User: The surface this nanobody covers is mostly helical, with hydrophobic side chains set among charged ones. The target is a PIN domain-containing protein from Euryarchaeota.

Target sequence: MIVLDASVIIDSLLPKMRDRYKKSSELLETVSKRGIAIHAPMILKIELASVLSRKKGANIVRRFVDELISEIELISEENLVVAAYNLAFEVKGRAVDLYYITATKLTGSILITNDKIMAKNANKCGVEAYYLIEEFDDVLKRIKEISELS

Starting nanobody: QVQLQQSGGGLVQAGGSLRLSCAASGRSYGTNYIGWFRQAPGKEREFVGGIRSINDETTYADSVRGRFTISRDDAKATVYLQMNSLKPEDTAVYYCATLRPFYTPDSLEGYKIWGQGTQVTVSS

In silico complex, binder last:
Amino acid sequence: MIVLDASVIIDSLLPKMRDRYKKSSELLETVSKRGIAIHAPMILKIELASVLSRKKGANIVRRFVDELISEIELISEENLVVAAYNLAFEVKGRAVDLYYITATKLTGSILITNDKIMAKNANKCGVEAYYLIEEFDDVLKRIKEISELS
Amino acid sequence: QVQLQQSGGGLVQAGGSLRLSCAASGRSYGTNYIGWFRQAPGKEREFVGGIRSINDETTYADSVRGRFTISRDDAKATVYLQMNSLKPEDTAVYYCATLRPFYTPDSLEGYKIWGQGTQVTVSS
Repeated sequence: MIVLDASVIIDSLLPKMRDRYKKSSELLETVSKRGIAIHAPMILKIELASVLSRKKGANIVRRFVDELISEIELISEENLVVAAYNLAFEVKGRAVDLYYITATKLTGSILITNDKIMAKNANKCGVEAYYLIEEFDDVLKRIKEISELS
Repeated sequence: QVQLQQSGGGLVQAGGSLRLSCAASGRSYGTNYIGWFRQAPGKEREFVGGIRSINDETTYADSVRGRFTISRDDAKATVYLQMNSLKPEDTAVYYCATLRPFYTPDSLEGYKIWGQGTQVTVSS
């Protein structure tokens, strides 16, 4: 299983980002074709809606976000908040980082992100995490290993 | 469920123009990216171009770039394929289809819901 954050999904929608777009869209297609489950904390829905609503009206954004998250196993905050709160005393990280790190621990997943700070904070917590942009080949190798163990 | 109803098409002389329409009905969740494909007799279905609703980004196959234009009318839930400077080699059945999340636009296997097809015939 894997955990993805909003940065990977957003970059996969923006062809003008070139390298970020190519790596993110290739990752997402690979995960989907291999049937690997994608998990994320519920805050992902809010992050996507917030970023995407800057360009389009609410009805289009709502439909688009609903379609994206239909492919993702969202973890409610009630299942994460206590562990994320306790983690805040072990690692100096942003609140959103703690939710993603906790979700990754809870599901026994790996964390893949285009946010270098989130990846760094996750590794400090003993979570297997990758900054996709600089570690793309390692991530693809790891994805193939995960799908072969299923 | 989403249904895709195609319209337009027909017979046109080389150098002419046609506009194809692809209207989504039912639940609209699968219309966030609409791709256009074409299939000539005896050939495999090939990607022509498409449009993503959230950012209006369009993609075109090299064989049609500069001649074909894809646009959306959100109020009508309709995507258009404007075909200009048509050539006999553009003759095919044209299909619109919806792309699943996380597939790339030119990946045929990512398209689940297809329109019924529209014949375009370009005479010399």

How should I read the variants?

Reply: All structures, and all gains or losses in binding, are computed rather than measured. Each variant is compared with its parent, the best design so far. Numbering is sequential along each chain, with no antibody scheme.

User: Binder I54 in CDR2 packs against target L52, K56, V61 and F64, and S107 in CDR3 hydrogen-bonds to target E29. Does I54→P with S107→T improve predicted affinity?

Reply: No, predicted affinity drops. T107 keeps the hydrogen bond. P54 gains a backbone bond to target K56 but leaves L52 and V61, so lost hydrophobic packing is the likelier cause.

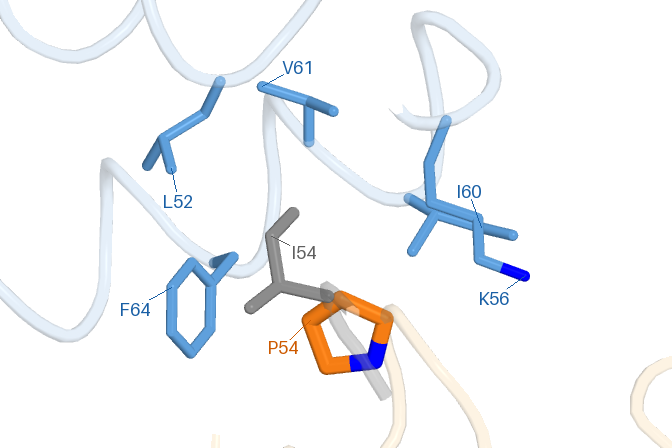
I54→P near target L52, K56, V61 and F64, with the old side chain gray, the new one orange and target residues blue. Dashes in these pictures mark polar contacts in a single prediction; a bond that most other predictions lack is treated as absent in the text.

User: Binder P101 in CDR3 rests on target E67, L68 and E71. Is P101→I modelled to bind more tightly or more loosely?

Reply: Neither; it is predicted to bind about as well. Isoleucine keeps those contacts and adds target F64, while binder I54 loses target K56. This site apparently accepts another nonpolar residue. The parent stays.

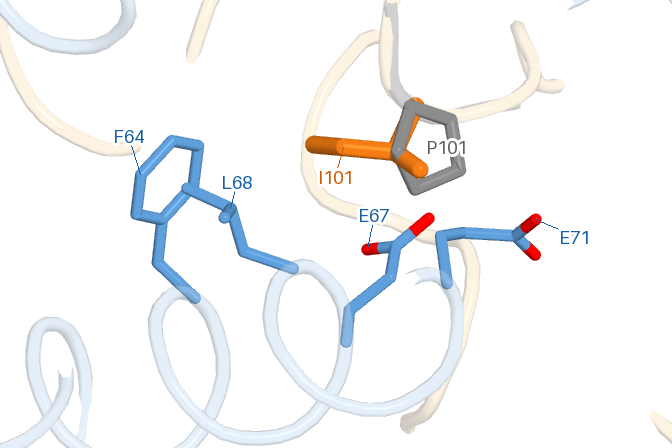
P101→I beside target F64, E67, L68 and E71.

User: Binder D56 forms a salt bridge with target K56. Binder F102 nestles among target I9, L28, I38, L68, E71 and I72, with a backbone bond to E29. Should I expect D56→I with F102→W to boost binding?

Reply: No, expect a large decline. No reliable bound arrangement emerges. Tryptophan may overfill the pocket and isoleucine cannot form the salt bridge, but their effects are inseparable here.

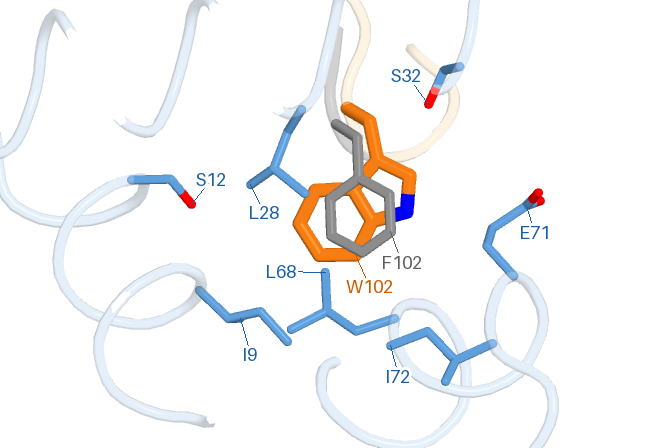
F102→W among target I9, L28, L68 and I72.

User: In CDR1, binder S28 has no steady contact and G30 only grazes target E67. Does predicted binding survive S28→D with G30→S?

Reply: Yes, essentially intact. D28 also lacks a steady partner and S30 still just brushes E67, which probably explains the indifference. Neither is carried forward.

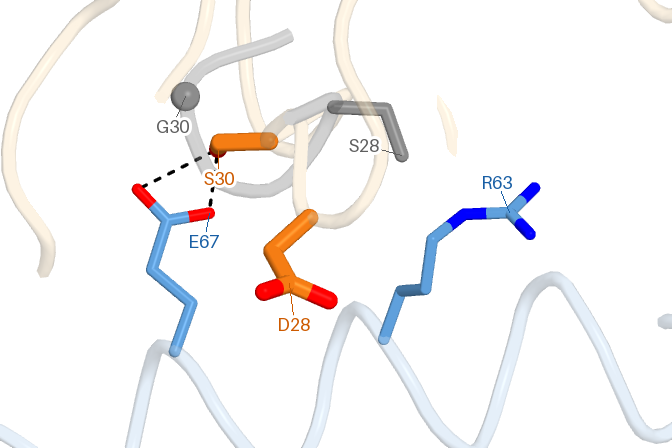
S28→D and G30→S near target R63 and E67.

User: In CDR3, binder L99 skims target E67, and Y103 packs against target E29, S32 and K33. Does L99→K with Y103→H improve predicted affinity?

Reply: No, it falls sharply, and the modelled placement becomes uncertain. A smaller ring may cover the helix less well, or lysine may unsettle the loop.

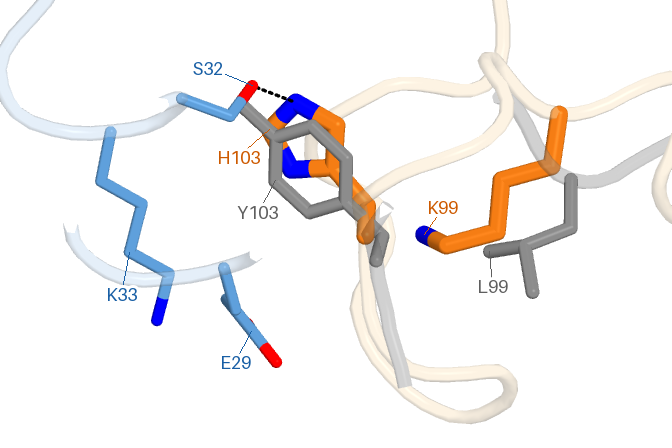
Y103→H and L99→K, with target E29, S32 and K33.

User: Binder T31 in CDR1 has no steady target contact. Is T31→D modelled to bind more tightly or more loosely?

Reply: More tightly, by prediction. D31 forms a salt bridge with target R63, and binder S53 gains a backbone bond to target K56. Giving that arginine a negative partner probably explains the gain. This becomes the parent.

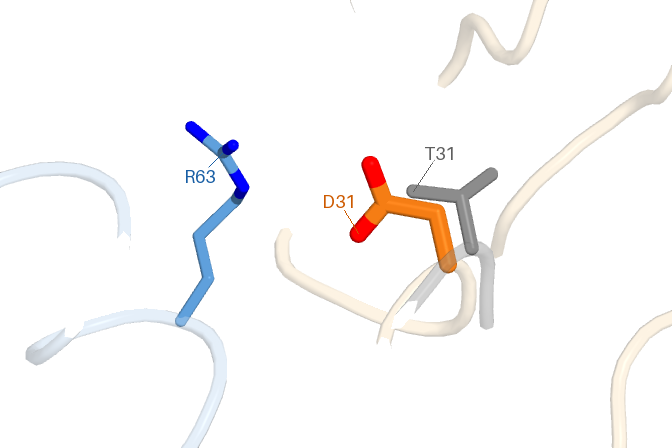
T31→D beside target R63.

User: Binder D31 now pairs with target R63, while L99 still skims target E67. Should I expect a boost from D31→S with L99→F?

Reply: No, expect a steep decline. S31 touches R63 without a salt bridge, F99 finds no steady partner, and binder S53 loses its backbone bond. The missing charge probably matters, though phenylalanine may also disturb CDR3.

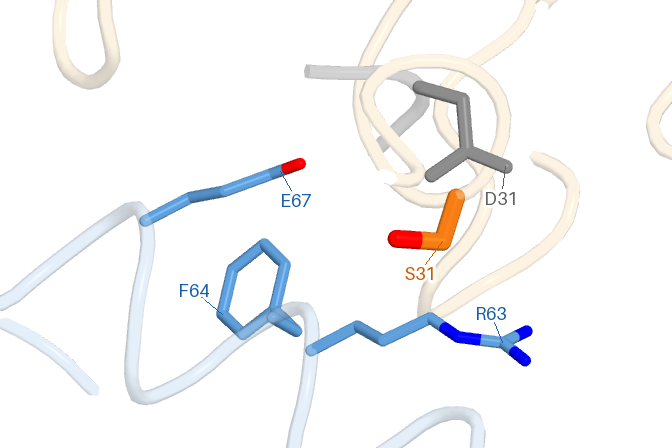
D31→S near target R63, F64 and E67.

User: In this parent's CDR1, Y29 lies against target E67 and N32 against target F64. Does predicted binding survive Y29→H with N32→G?

Reply: Yes, and it improves. Binder H29 packs on target R63, G32 makes a backbone bond to target E67, and framework D74 reaches target K56. Smaller residues may let the loop settle against the helix, though neither earns the credit alone. Both are carried forward.

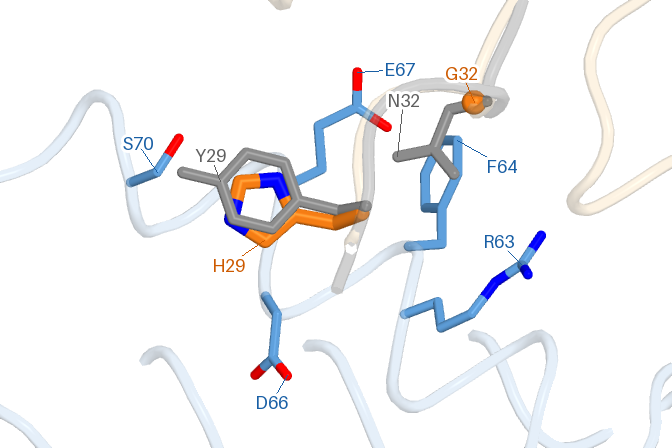
Y29→H and N32→G near target R63, F64 and E67.

User: Binder S28 still lacks a steady contact, and N55 in CDR2 hydrogen-bonds to the backbone of target L13. Does S28→G with N55→D improve predicted affinity?

Reply: Yes, predicted affinity improves. Binder G28 only brushes target R63, and D55 target K55 and K56. Binder R52 takes over the L13 backbone bond, while I54 and R100 add packing on target K55 and E71, respectively. Those adjustments, or extra negative charge near the lysines, may be responsible. Both substitutions enter the parent.

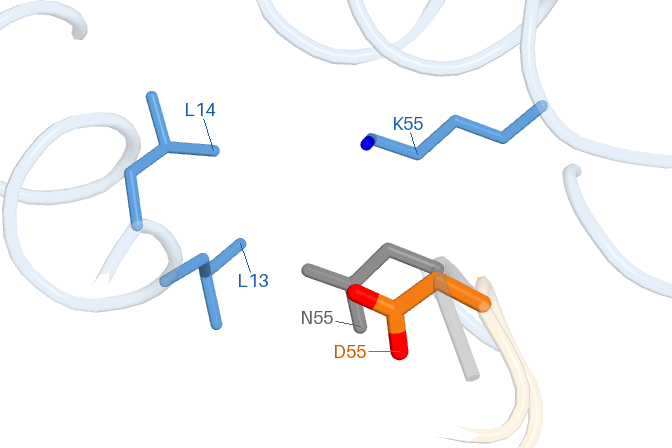
N55→D near target L13, L14 and K55.

User: Binder S53 has its backbone bond to target K56, and R100 in CDR3 forms a salt bridge with target E71. Is S53→Y with R100→N modelled to bind more tightly or more loosely?

Reply: Far more loosely, in the model. Y53 gains packing on target I60, R63 and F64, plus hydrogen bonds, but N100 only hydrogen-bonds to E71, and binder D74 loses a salt bridge with target K56. The new contacts apparently cannot repay the lost charge pairs.

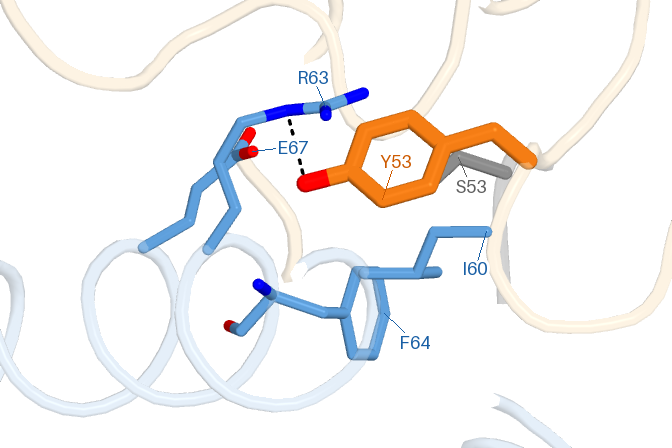
S53→Y beside target I60, R63, F64 and E67.

User: Binder D31 pairs with target R63 but also sits near the like-charged E67, and S53 bonds to target K56. Should I expect a boost from D31→F with S53→I?

Reply: No, expect a large decline. F31 hardly reaches R63 or E67. I53 packs on target I60 without the K56 bond, and binder G32 loses its bond to E67. Losing these polar links probably outweighs any relief from repulsion.

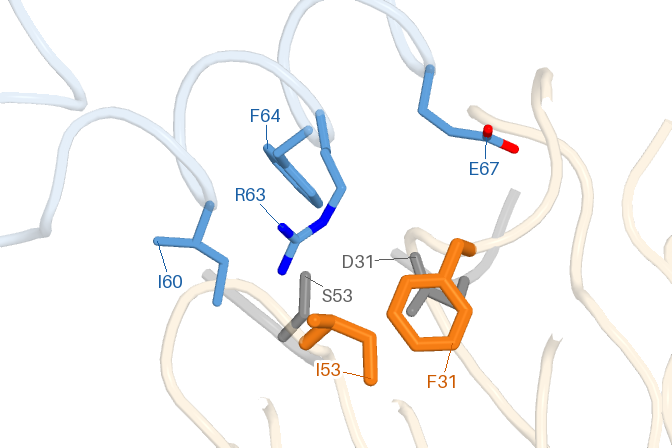
D31→F and S53→I near target I60, R63, F64 and E67.

User: Binder D55 lightly touches target K55 and K56, and P101 rests on target E67, L68 and E71. Does predicted binding survive D55→E with P101→Q?

Reply: No, it weakens greatly. Binder E55 gains a salt bridge with target K55 and Q101 keeps proline's neighbors, but G32 loses target E67 and R52 loses target F64. Polar glutamine may suit L68 poorly, though the contacts do not clearly explain so large a drop.

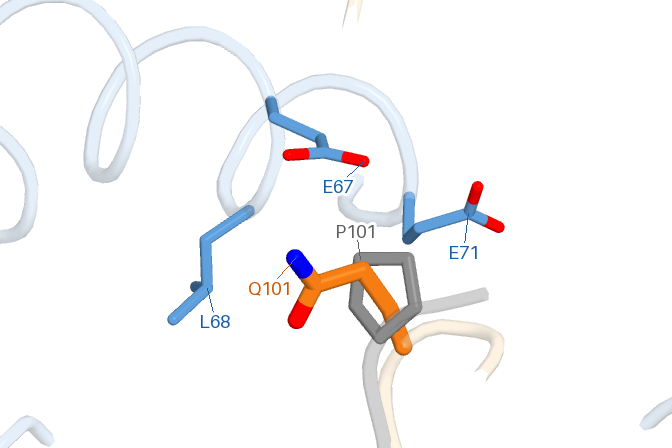
P101→Q beside target E67, L68 and E71.

User: Binder D56 pairs with target K56, and Y103 now covers target S32 and K33. Does D56→M with Y103→S improve predicted affinity?

Reply: No, it drops steeply. Binder M56 merely grazes target K56, S103 scarcely reaches target S32, and F102 loses target I9. Giving up both a salt bridge and aromatic packing is the likely cost, in unknown proportions.

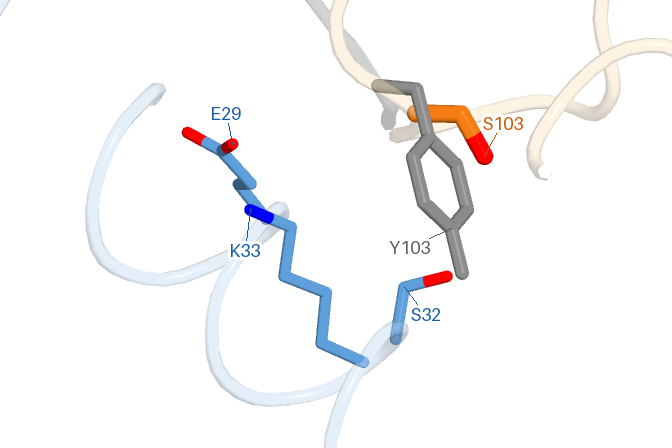
Y103→S near target E29, S32 and K33.

User: Binder R52 in CDR2 packs on target L13 and F64 and bonds to the L13 backbone, while S53 bonds to target K56. Is R52→E with S53→I modelled to bind more tightly or more loosely?

Reply: Much more loosely, by prediction. I53 keeps the backbone bond, but E52 only skims L13 and F64, and binder H29 and G32 lose target E67. Glutamate is shorter and cannot donate arginine's hydrogen bond, which may account for part of this.

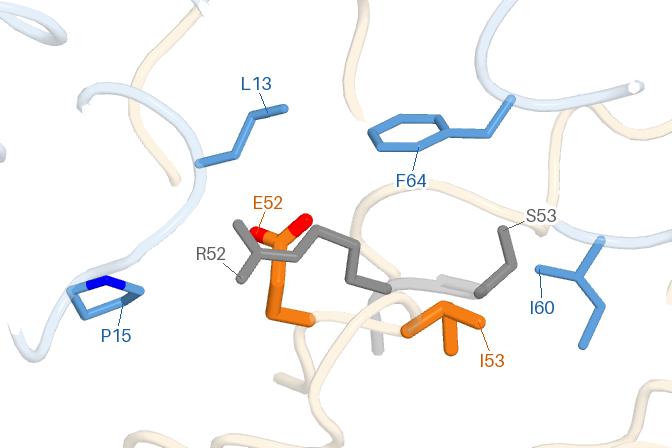
R52→E and S53→I near target L13, P15, I60 and F64.

User: Starting again from binder R52 on target L13 and F64, should I expect a boost from R52→N alone?

Reply: No, expect a large decline. N52 just brushes L13, losing F64 and the backbone bond, and binder H29 slips off target D66 and E67. Even a neutral replacement is costly, suggesting that arginine's reach and hydrogen bonding matter.

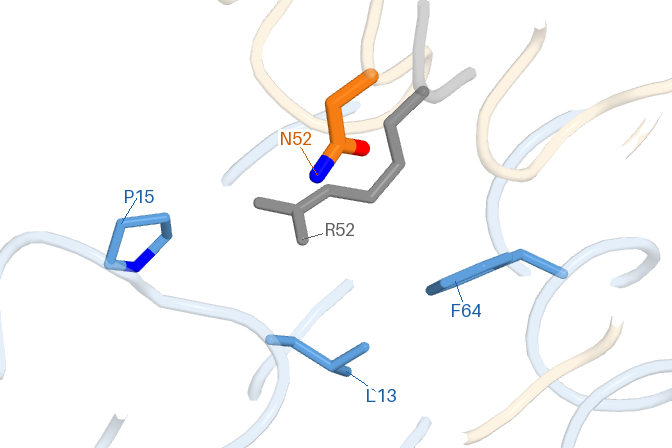
R52→N near target L13, P15 and F64.

User: Which design is best overall?

Reply: The one carrying S28→G, Y29→H, T31→D, N32→G and N55→D. Its interface is confidently modelled, and its predicted binding is far better than the start's.

Final nanobody: QVQLQQSGGGLVQAGGSLRLSCAASGRGHGDGYIGWFRQAPGKEREFVGGIRSIDDETTYADSVRGRFTISRDDAKATVYLQMNSLKPEDTAVYYCATLRPFYTPDSLEGYKIWGQGTQVTVSS

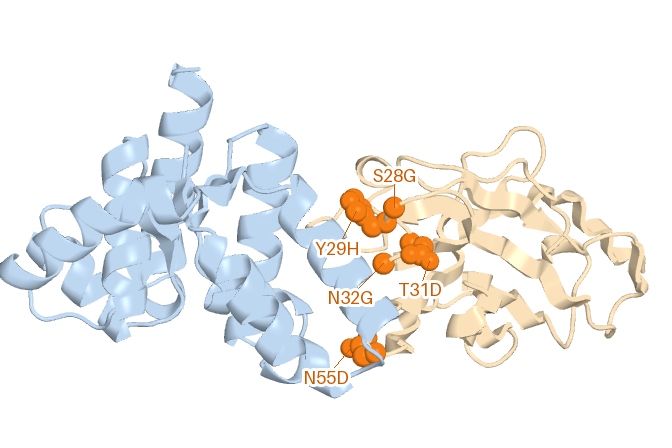
The whole final complex, with the target pale blue, the binder pale orange and side chains that differ from the start as orange spheres.

User: What does this target want from a binder?

Reply: The predictions favor hydrophobic packing surrounded by matched charges. The clearest single-substitution evidence supports binder D31, facing target R63, and the long R52, reaching target L13 and F64. Binder position 101 accepts proline or isoleucine against target L68.

Paired substitutions suggest keeping binder I54 on target L52, V61 and F64, F102 in the pocket around target I9, L28 and I38, and Y103 over target S32 and K33. They also favor acidic binder residues at 55 and 56 near the target's lysines, arginine at 100 for target E71, histidine at 29, and small residues at 32 and 53. Binder T104 and S107 supply hydrogen bonds to target E29.

The predictions argue against shortening R52, giving up established salt bridges, or adding bulk at 53, 99 or 102, although those bulky residues always come with a second substitution.